The binder covers a patch of bacteriohemerythrin, from an Omnitrophica bacterium, made up of two helical stretches and the loop at the start of the target's chain. The patch mixes hydrophobic side chains with hydroxyl groups and a few charges. The binder is a helical minibinder of 76 residues.

Target sequence: MVLYKLDESTTTGIPTIDSQHKELFDRVNNLLMALTLAKGNEEVSNTVNFLESYIKVHLSTEEDFMIKNSYPGYPPHKAAHAVFTNNVLKLKKEFQERGATSNLAVAAKDLVGDWFMNHIRTVDMQYVPFLKDKIK

Starting binder: SLSIREQIRITRRILRILRRRFLRLHHRLQRVENAEDAGSPAGKARADRIAFMMTITFYQVAFLTGILERLEELAQ

The predicted pose of the binder on its target:
């Protein structure tokens, strides 16, 4: 299932980053499928925990590239990453407190999936002209 | 007027229909994306229409799931 499909507008040209974006959206697509089809709490829990852990790795990878290359847009980009981290924590908290509810499904789509796709298109793509020539 | 139990039963029936539609749309999207003309403008337009219908169906399922949750609370 592909509710989120990466295309040229979301491709940075940096292989490590593009691979991590694909893995994140493969996991988000699987989560949304599981919630929509009312698959059990165990499958949802496994995906939420993986997503939280992998997002930390991904954001750290991006921030390390920005820091090592003195990307001048790092401070506002890091602030956007803090918002995303908080959105993921809200999703996990909703699941822990209420389980696989309709609110969890909407939060997974709106706070995580749609948010991250827009982040790639509008914020990540800003670092591409600066970083791509410096990290091949 | 319908009892809470009847409303639950009807809501569950509609959810089953919408979930089957969502799954059929998912399989149809896979076929369109694997087709020989998937990269053509027409192929991309077909995939976009199906993805849009899946998004609508996702929110319909979420909405009715919320209604079912409320009805089940009232039935306790």
């Amino acid at each position: 299932m592909v509710l989120y499909k990466l295309d040229e507008s979301t491709t940075t040209g940096i292989p490590t980053i593009d691979s991590q974006h694909k893995e994140l959206f493969d996991r988000v697509n699987n989560l949304l499928m599981a919630l929509t089809l009312a698959k059990g709490n165990e499958e949802v829990s496994n995906t939420v925990n993986f997503l939280e852990s992998y997002i930390k790795v991904h954001l750290s990878t991006e921030e390390d590239f920005m820091i090592k290359n003195s990307y001048p847009g790092y401070p506002p980009h890091k602030a956007a990453h803090a918002v995303f981290t908080n959105n993921v924590l809200k999703l996990k908290k909703e699941f822990q407190e209420r389980g696989a509810t309709s609110n969890l499904a909407v939060a997974a789509k709106d706070l995580v999936g749609d948010w991250f796709m827009n982040h790639i298109r509008t914020v990540d793509m800003q670092y591409v002209p600066f970083l791509k020539d410096k990290i091949k | 007027s319908l009892s809470i139990r009847e409303q639950i039963r009807i809501t569950r029936r509609i959810l089953r229909i919408l979930r089957r539609r969502f799954l059929r749309l998912h399989h149809r999207l896979q076929r369109v994306e694997n087709a020989e003309d998937a990269g053509s403008p027409a192929g991309k337009a077909r995939a976009d229409r199906i993805a849009f219908m899946m998004t609508i169906t996702f929110y319909q399922v979420a909405f009715l799931t919320g209604i079912l949750e409320r009805l089940e609370e009232l039935a306790q």

Every structure and every effect on binding described here is computed, and none is measured. Each round mutates the template, meaning the best design so far, and mutations carry forward only when they improve on it.

## Round 1

Does F22L with H26F improve the binder's predicted affinity?

Prediction: No, it drops sharply. In the template's first helix, Phe22 rests against target Met33 and Thr36, while His26 touches target Met1 and Met33 and hydrogen-bonds to the Met1 backbone. The variant cannot be placed reliably on the target. Losing the aromatic ring at 22, the hydrogen bond at 26, or both could be responsible.

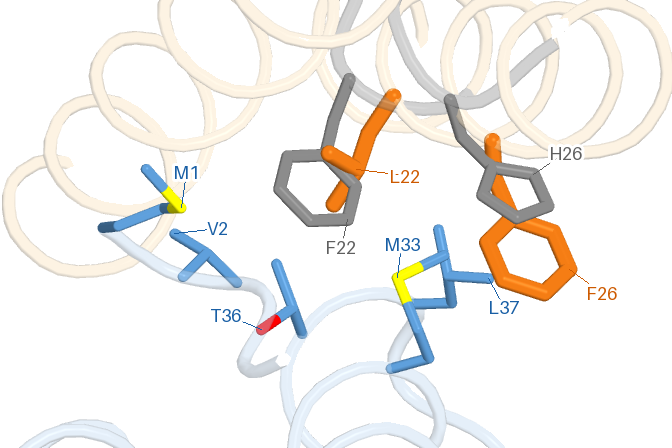
F22L and H26F near target Met1, Met33 and Thr36, with old side chains gray, new ones orange and target residues blue. Only one of the repeated predictions is pictured each time, with dashes for its possible hydrogen bonds; the text follows the consensus of the predictions, so the two can differ.

## Round 2

Would E69P be expected to raise or lower binding?

Prediction: Lower it, most likely by a lot. Glu69, in the binder's second helix, lies against target Thr101 and hydrogen-bonds to the backbone and side chain of target Ser102. With proline, no convincing complex emerges. Proline cannot make those bonds and may also distort the helix.

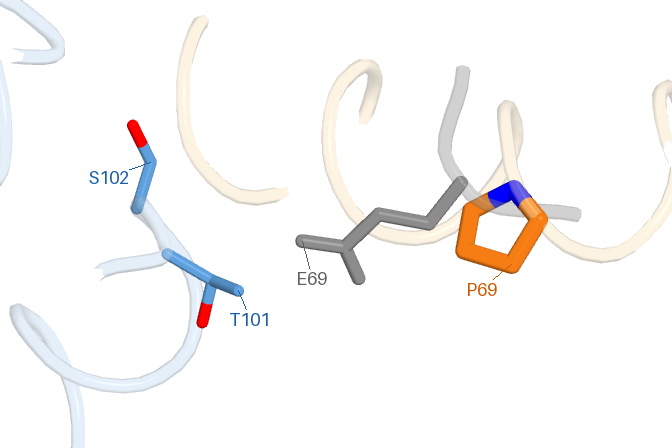
E69P beside target Thr101 and Ser102.

## Round 3

Would E69N hurt how the binder sticks to the target?

Prediction: Yes, it is predicted to hurt badly. Again the binder finds no dependable position. Asparagine can form hydrogen bonds, but it is shorter than glutamate and less suited to a helix, either of which might matter opposite target Ser102.

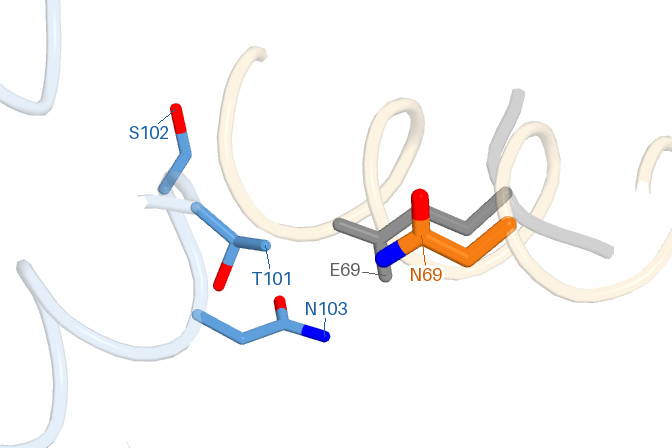
E69N near target Thr101, Ser102 and Asn103.

## Round 4

Does L23I confer improved recognition of the target?

Prediction: No, modelled recognition is essentially unaffected. Leu23, in the binder's first helix, touches target Leu37, and so does isoleucine. This hydrophobic contact seems to accept either shape.

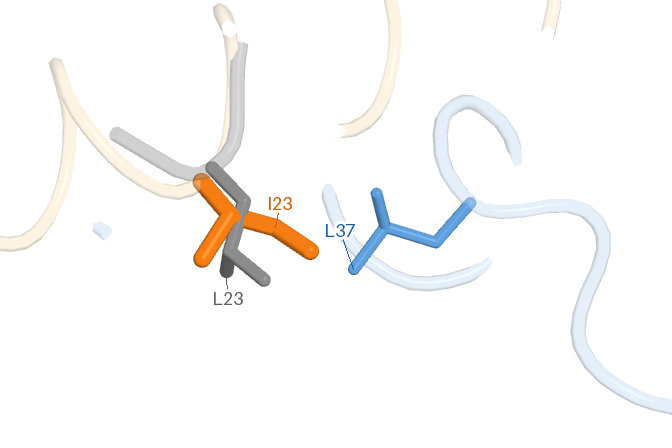
L23I beside target Leu37.

## Round 5

True or false: F22N with H26E makes this a weaker binder.

Prediction: True, it is expected to be much weaker. No trustworthy binding arrangement remains. Both original binder rings lie against target Met33, and an amide and a carboxylate are probably poor partners for that greasy side chain.

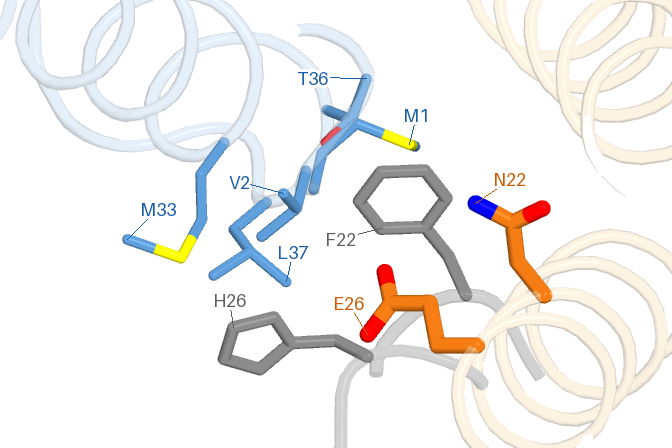
F22N and H26E near target Met1, Met33 and Thr36.

## Round 6

Is the variant with F22L alone expected to keep, gain or lose binding?

Prediction: Likely to lose a great deal. The binder's leucine touches target Met1 instead of Met33 and Thr36. A new hydrogen bond from binder Tyr59 to target Lys109 does not compensate. Hydrophobicity alone seems insufficient here without the ring's reach and broad face.

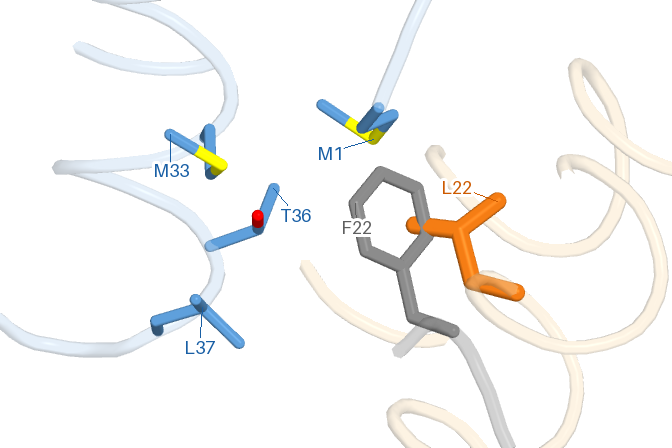
F22L among target Met1, Met33, Thr36 and Leu37.

## Round 7

Could you tell me whether L29M with F63Y improves affinity?

Prediction: Yes, computed affinity improves. Leu29, in the binder's first helix, only grazes target Val2, whereas the longer, flexible methionine settles against it. Binder position 63 makes no lasting target contact with either ring. The methionine offers the more visible explanation, but neither mutation is tested alone. Both enter the template.

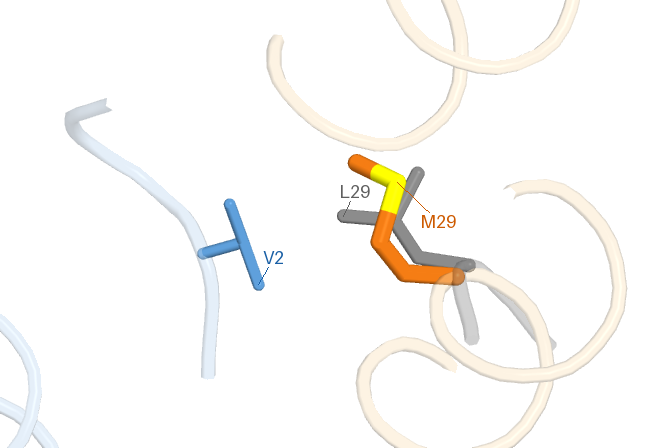
L29M beside target Val2.

## Round 8

Relative to the new template, would R5E raise or lower binding?

Prediction: Neither, binding is likely unchanged. Binder position 5, early in the first helix, has no stable target partner with either charge. Binder His26 stops packing against target Met1, at no evident cost.

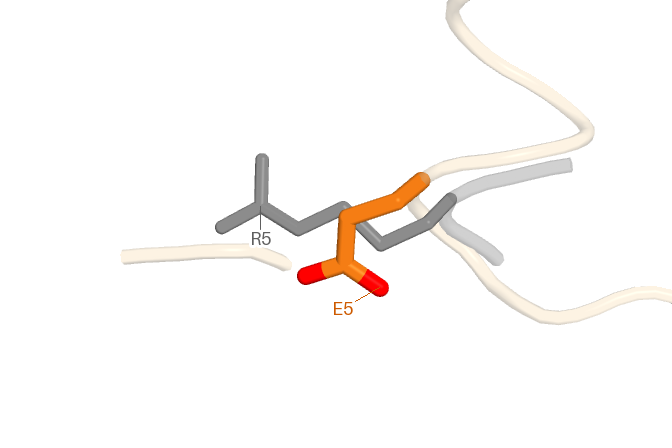
R5E, with no target residue near enough to draw.

## Round 9

Would M54F with Y59F hurt the binder's hold on the target?

Prediction: Yes, it is predicted to hurt severely. In the binder's second helix, residue 54 moves from target Met1 to Val2 and Leu3. Binder Phe59 still touches target Lys109 but lacks the hydroxyl that bonds to target Asp110. Binder Phe22 gains contact with target Leu37. Either added bulk at 54 or the missing hydroxyl could explain the loss.

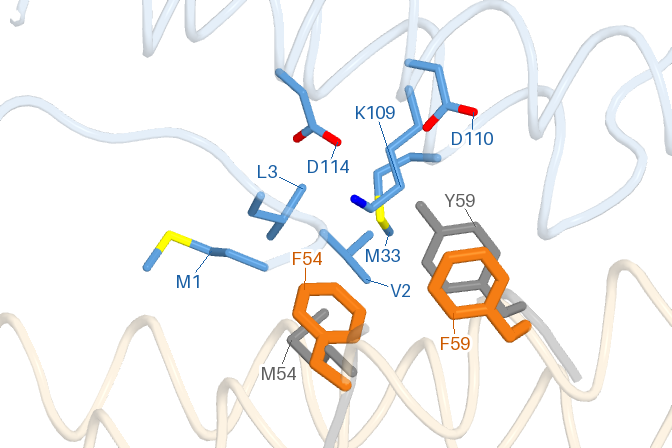
M54F and Y59F with target Met1, Val2, Leu3, Lys109 and Asp110.

## Round 10

Does E33S with E69M improve recognition of the target?

Prediction: No, modelled recognition worsens greatly. In the binder's first helix, Ser33 replaces a salt bridge to target Lys5 with a hydrogen bond and gives up contact with target Val2. Binder Met69 still touches target Thr101 but loses the bond to the Ser102 backbone. Weakening two polar links at once may be the cause.

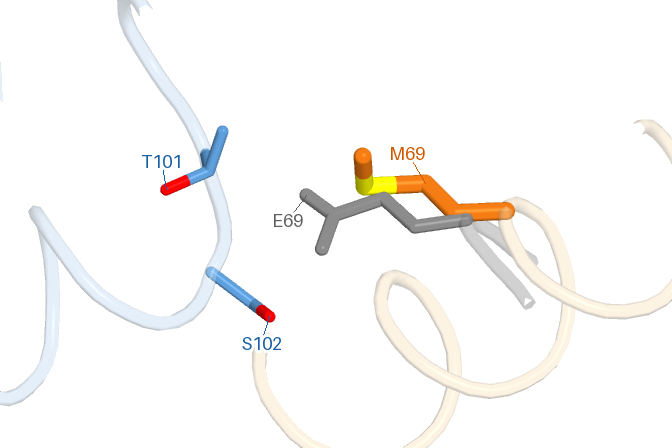
E69M beside target Thr101 and Ser102.

## Round 11

True or false: A51N weakens binding.

Prediction: False, the binder is predicted to become stronger. Ala51, in the binder's second helix, scarcely reaches target Leu3. Asparagine nestles against target Met1 and Leu3 and hydrogen-bonds to the backbone of Val2 and Leu3. An amide can both donate and accept hydrogen bonds, which plausibly suits a loop with unpaired backbone groups.

Nearby contacts rearrange: binder Phe22 gains target Val2, while binder His26 and Met29 leave target Met1 and Val2, respectively, for Leu3. A51N joins the template.

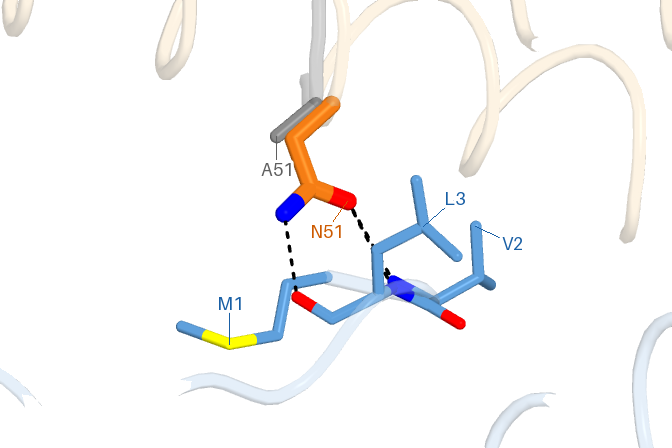
A51N with target Met1, Val2 and Leu3.

## Round 12

Is the variant with R19L and Y59K expected to keep, gain or lose binding?

Prediction: Likely to lose it heavily. In the template, first-helix Arg19 hydrogen-bonds to the backbone of target Thr36 and touches Leu37, while Tyr59 leans on and bonds to target Lys109. The variant has no reliable placement. Leucine cannot supply arginine's hydrogen bond, and lysine may repel target Lys109.

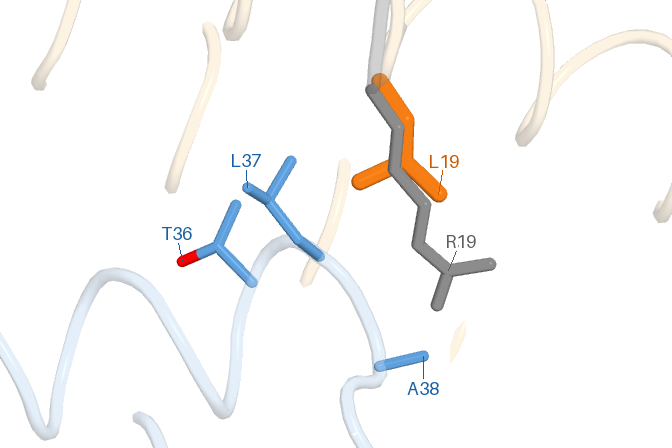
R19L, laid onto the earlier design's pose, near target Thr36, Leu37 and Ala38.

## Round 13

Does G66H with E69L improve predicted affinity?

Prediction: No, it falls steeply. Gly66, in the binder's second helix, just brushes target Ser102, and histidine finds no lasting partner. Binder Leu69 gives up target Thr101 and Ser102 for a glancing touch on Asn103. Binder His26, Met54 and Thr55 also lose contacts with the target's opening loop, suggesting a disturbance across the interface.

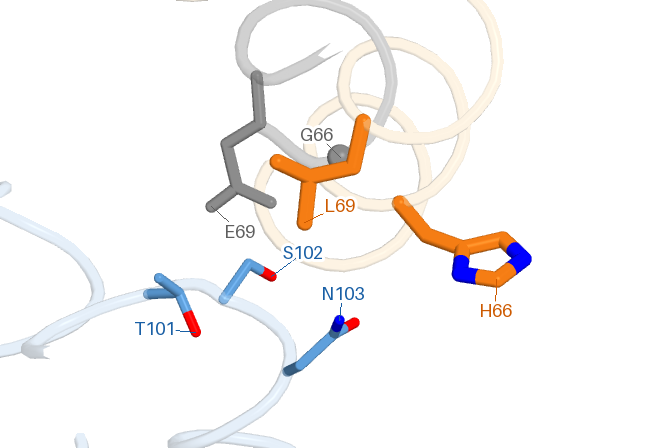
E69L and G66H near target Thr101, Ser102 and Asn103.

## Round 14

Would M29W with T55I be expected to raise or lower binding?

Prediction: Lower it, most likely. Binder residue 29 shifts from target Leu3 to Val2. Thr55, in the binder's second helix, touches target Met1 and Val2 and bonds to the Val2 backbone, whereas isoleucine, lacking a hydroxyl, meets target Lys109 instead. Binder Asn51 also loses its bond to Val2, so a looser grip on the loop is a plausible cause.

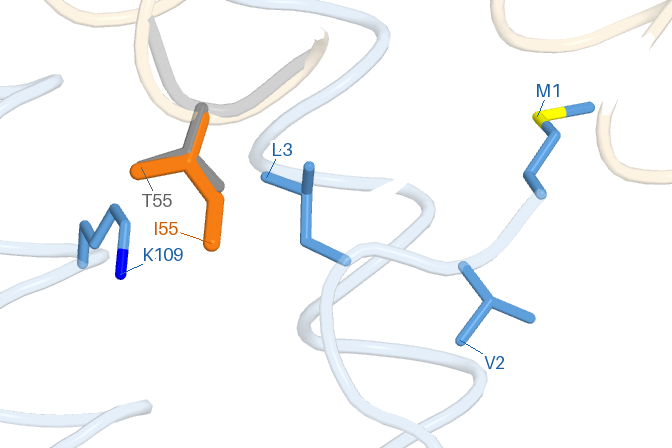
T55I with target Met1, Val2, Leu3 and Lys109.

## Round 15

Would R19I with N51M hurt how the binder sticks?

Prediction: Yes, the expected harm is large. Binder Ile19 only skims target Thr36 and Leu37, and binder Met51 hardly reaches target Val2 and Leu3. The binder shifts, and its first helix loses contacts with the loop. Both mutations remove hydrogen bonds to the target backbone, which probably help hold the binder in register.

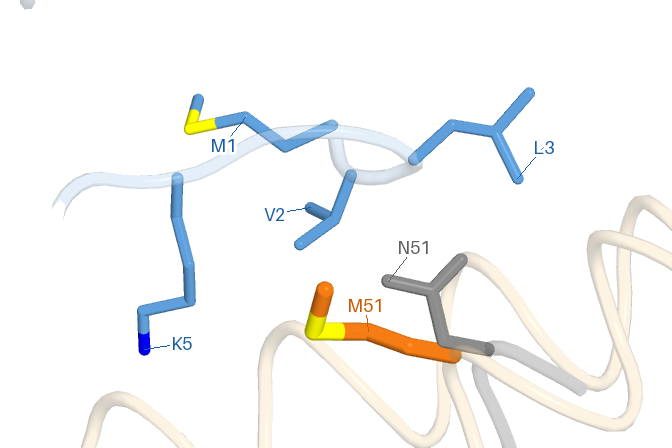
N51M near target Met1, Val2, Leu3 and Lys5.

## Round 16

Does E33K with E69G confer better recognition?

Prediction: No, computed recognition worsens. Binder Lys33 loses the salt bridge to target Lys5, which now carries the same charge, and binder Gly69 has no side chain to reach target Thr101 or Ser102. Either could contribute. A new contact between binder Phe58 and target Val106 does not make up the difference.

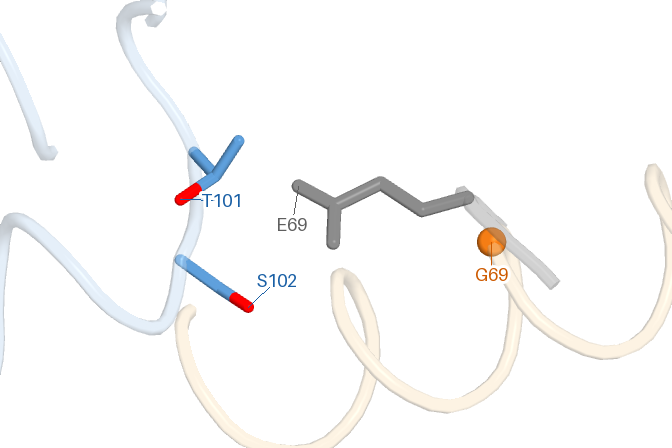
E69G near target Thr101 and Ser102.

## Round 17

True or false: F22Y with F58N makes this a weaker binder.

Prediction: True, it is modelled as far weaker. Phe58, in the binder's second helix, spans target Val2, Leu32, Ala105 and Lys109. Asparagine trades these for hydrogen bonds to target Thr36 and the Met1 backbone. Binder Tyr22 keeps target Thr36 but swaps Val2 and Met33 for Leu37. The new polar bonds apparently cannot repay the lost hydrophobic packing.

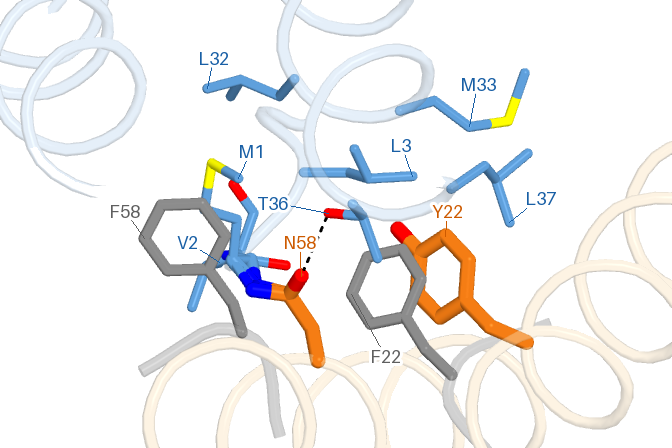
F58N and F22Y among target Met1, Val2, Leu32, Met33, Thr36 and Leu37.

## Round 18

Is the variant with E33D and E69S expected to keep, gain or lose binding?

Prediction: Likely to keep it. Binder Asp33 preserves the salt bridge to target Lys5, which binder Met29 now also touches. Binder Ser69 makes no persistent contact, so the bonds to target Ser102 appear dispensable in this setting. The contacts do not explain why serine is tolerated here when asparagine is so costly in the starting design. The template stays as it is.

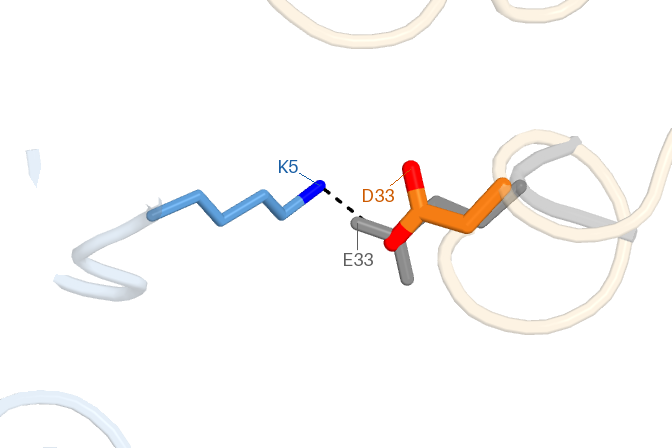
E33D beside target Lys5.

## Round 19

Does F22L improve affinity in the current template?

Prediction: No, predicted affinity drops sharply. Binder Leu22 keeps target Thr36 but exchanges Val2 and Met33 for Met1, and binder His26 and Met29 lose target Leu3. As in round 6, leucine misses target Met33, which supports a need for the larger ring.

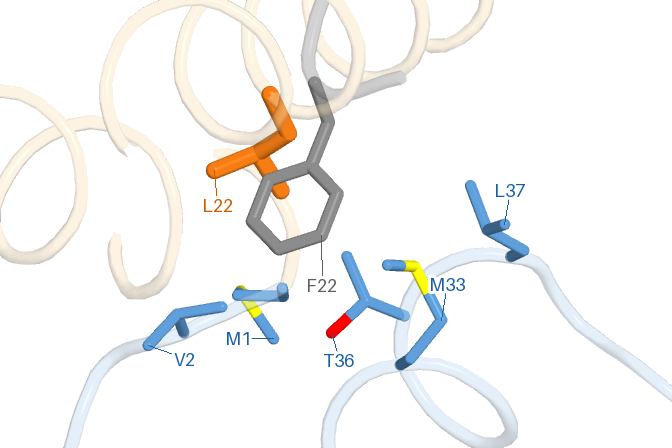
F22L among target Met1, Val2, Met33 and Thr36.

## What this target wants

The best design is the template from round 11, carrying L29M, A51N and F63Y. It is predicted to bind far better than the starting design, with a confidently modelled interface.

Final binder: SLSIREQIRITRRILRILRRRFLRLHHRMQRVENAEDAGSPAGKARADRINFMMTITFYQVAYLTGILERLEELAQ

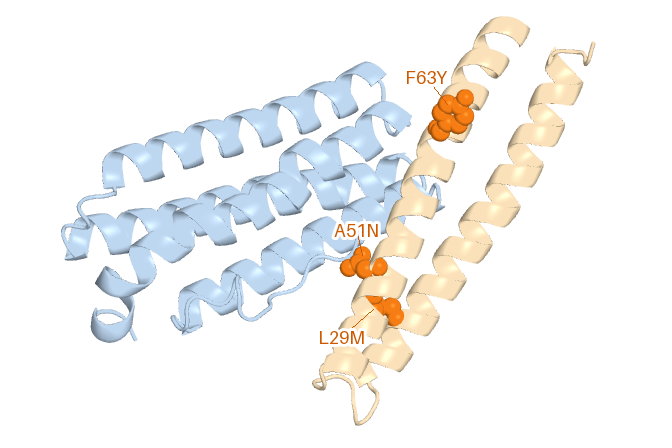
The final complex, with the target pale blue, the binder pale orange and side chains that differ from the start as orange spheres.

The predictions favor an aromatic center, with binder Phe22 over target Val2, Met33 and Thr36, and binder Phe58 against target Leu32, Ala105 and Lys109. The case for Phe22 is direct, while that for Phe58 rests on a paired mutation.

Along the target's opening loop, they favor small polar side chains that bond to backbone, namely binder Asn51 and probably Thr55, with His26, Met29 and Met54 packing around them. Paired mutations also suggest keeping binder Arg19 for the backbone of target Thr36, binder Tyr59 for target Lys109, and an acid at binder position 33 for target Lys5. Glutamate is the safest choice at binder position 69, although serine is tolerated alongside Asp33. L23I and R5E make little difference.

The predictions disfavor shrinking the central rings, placing proline or asparagine at 69 and, less certainly, setting lysines opposite the target's lysines or replacing hydrogen-bonding side chains with purely hydrophobic ones.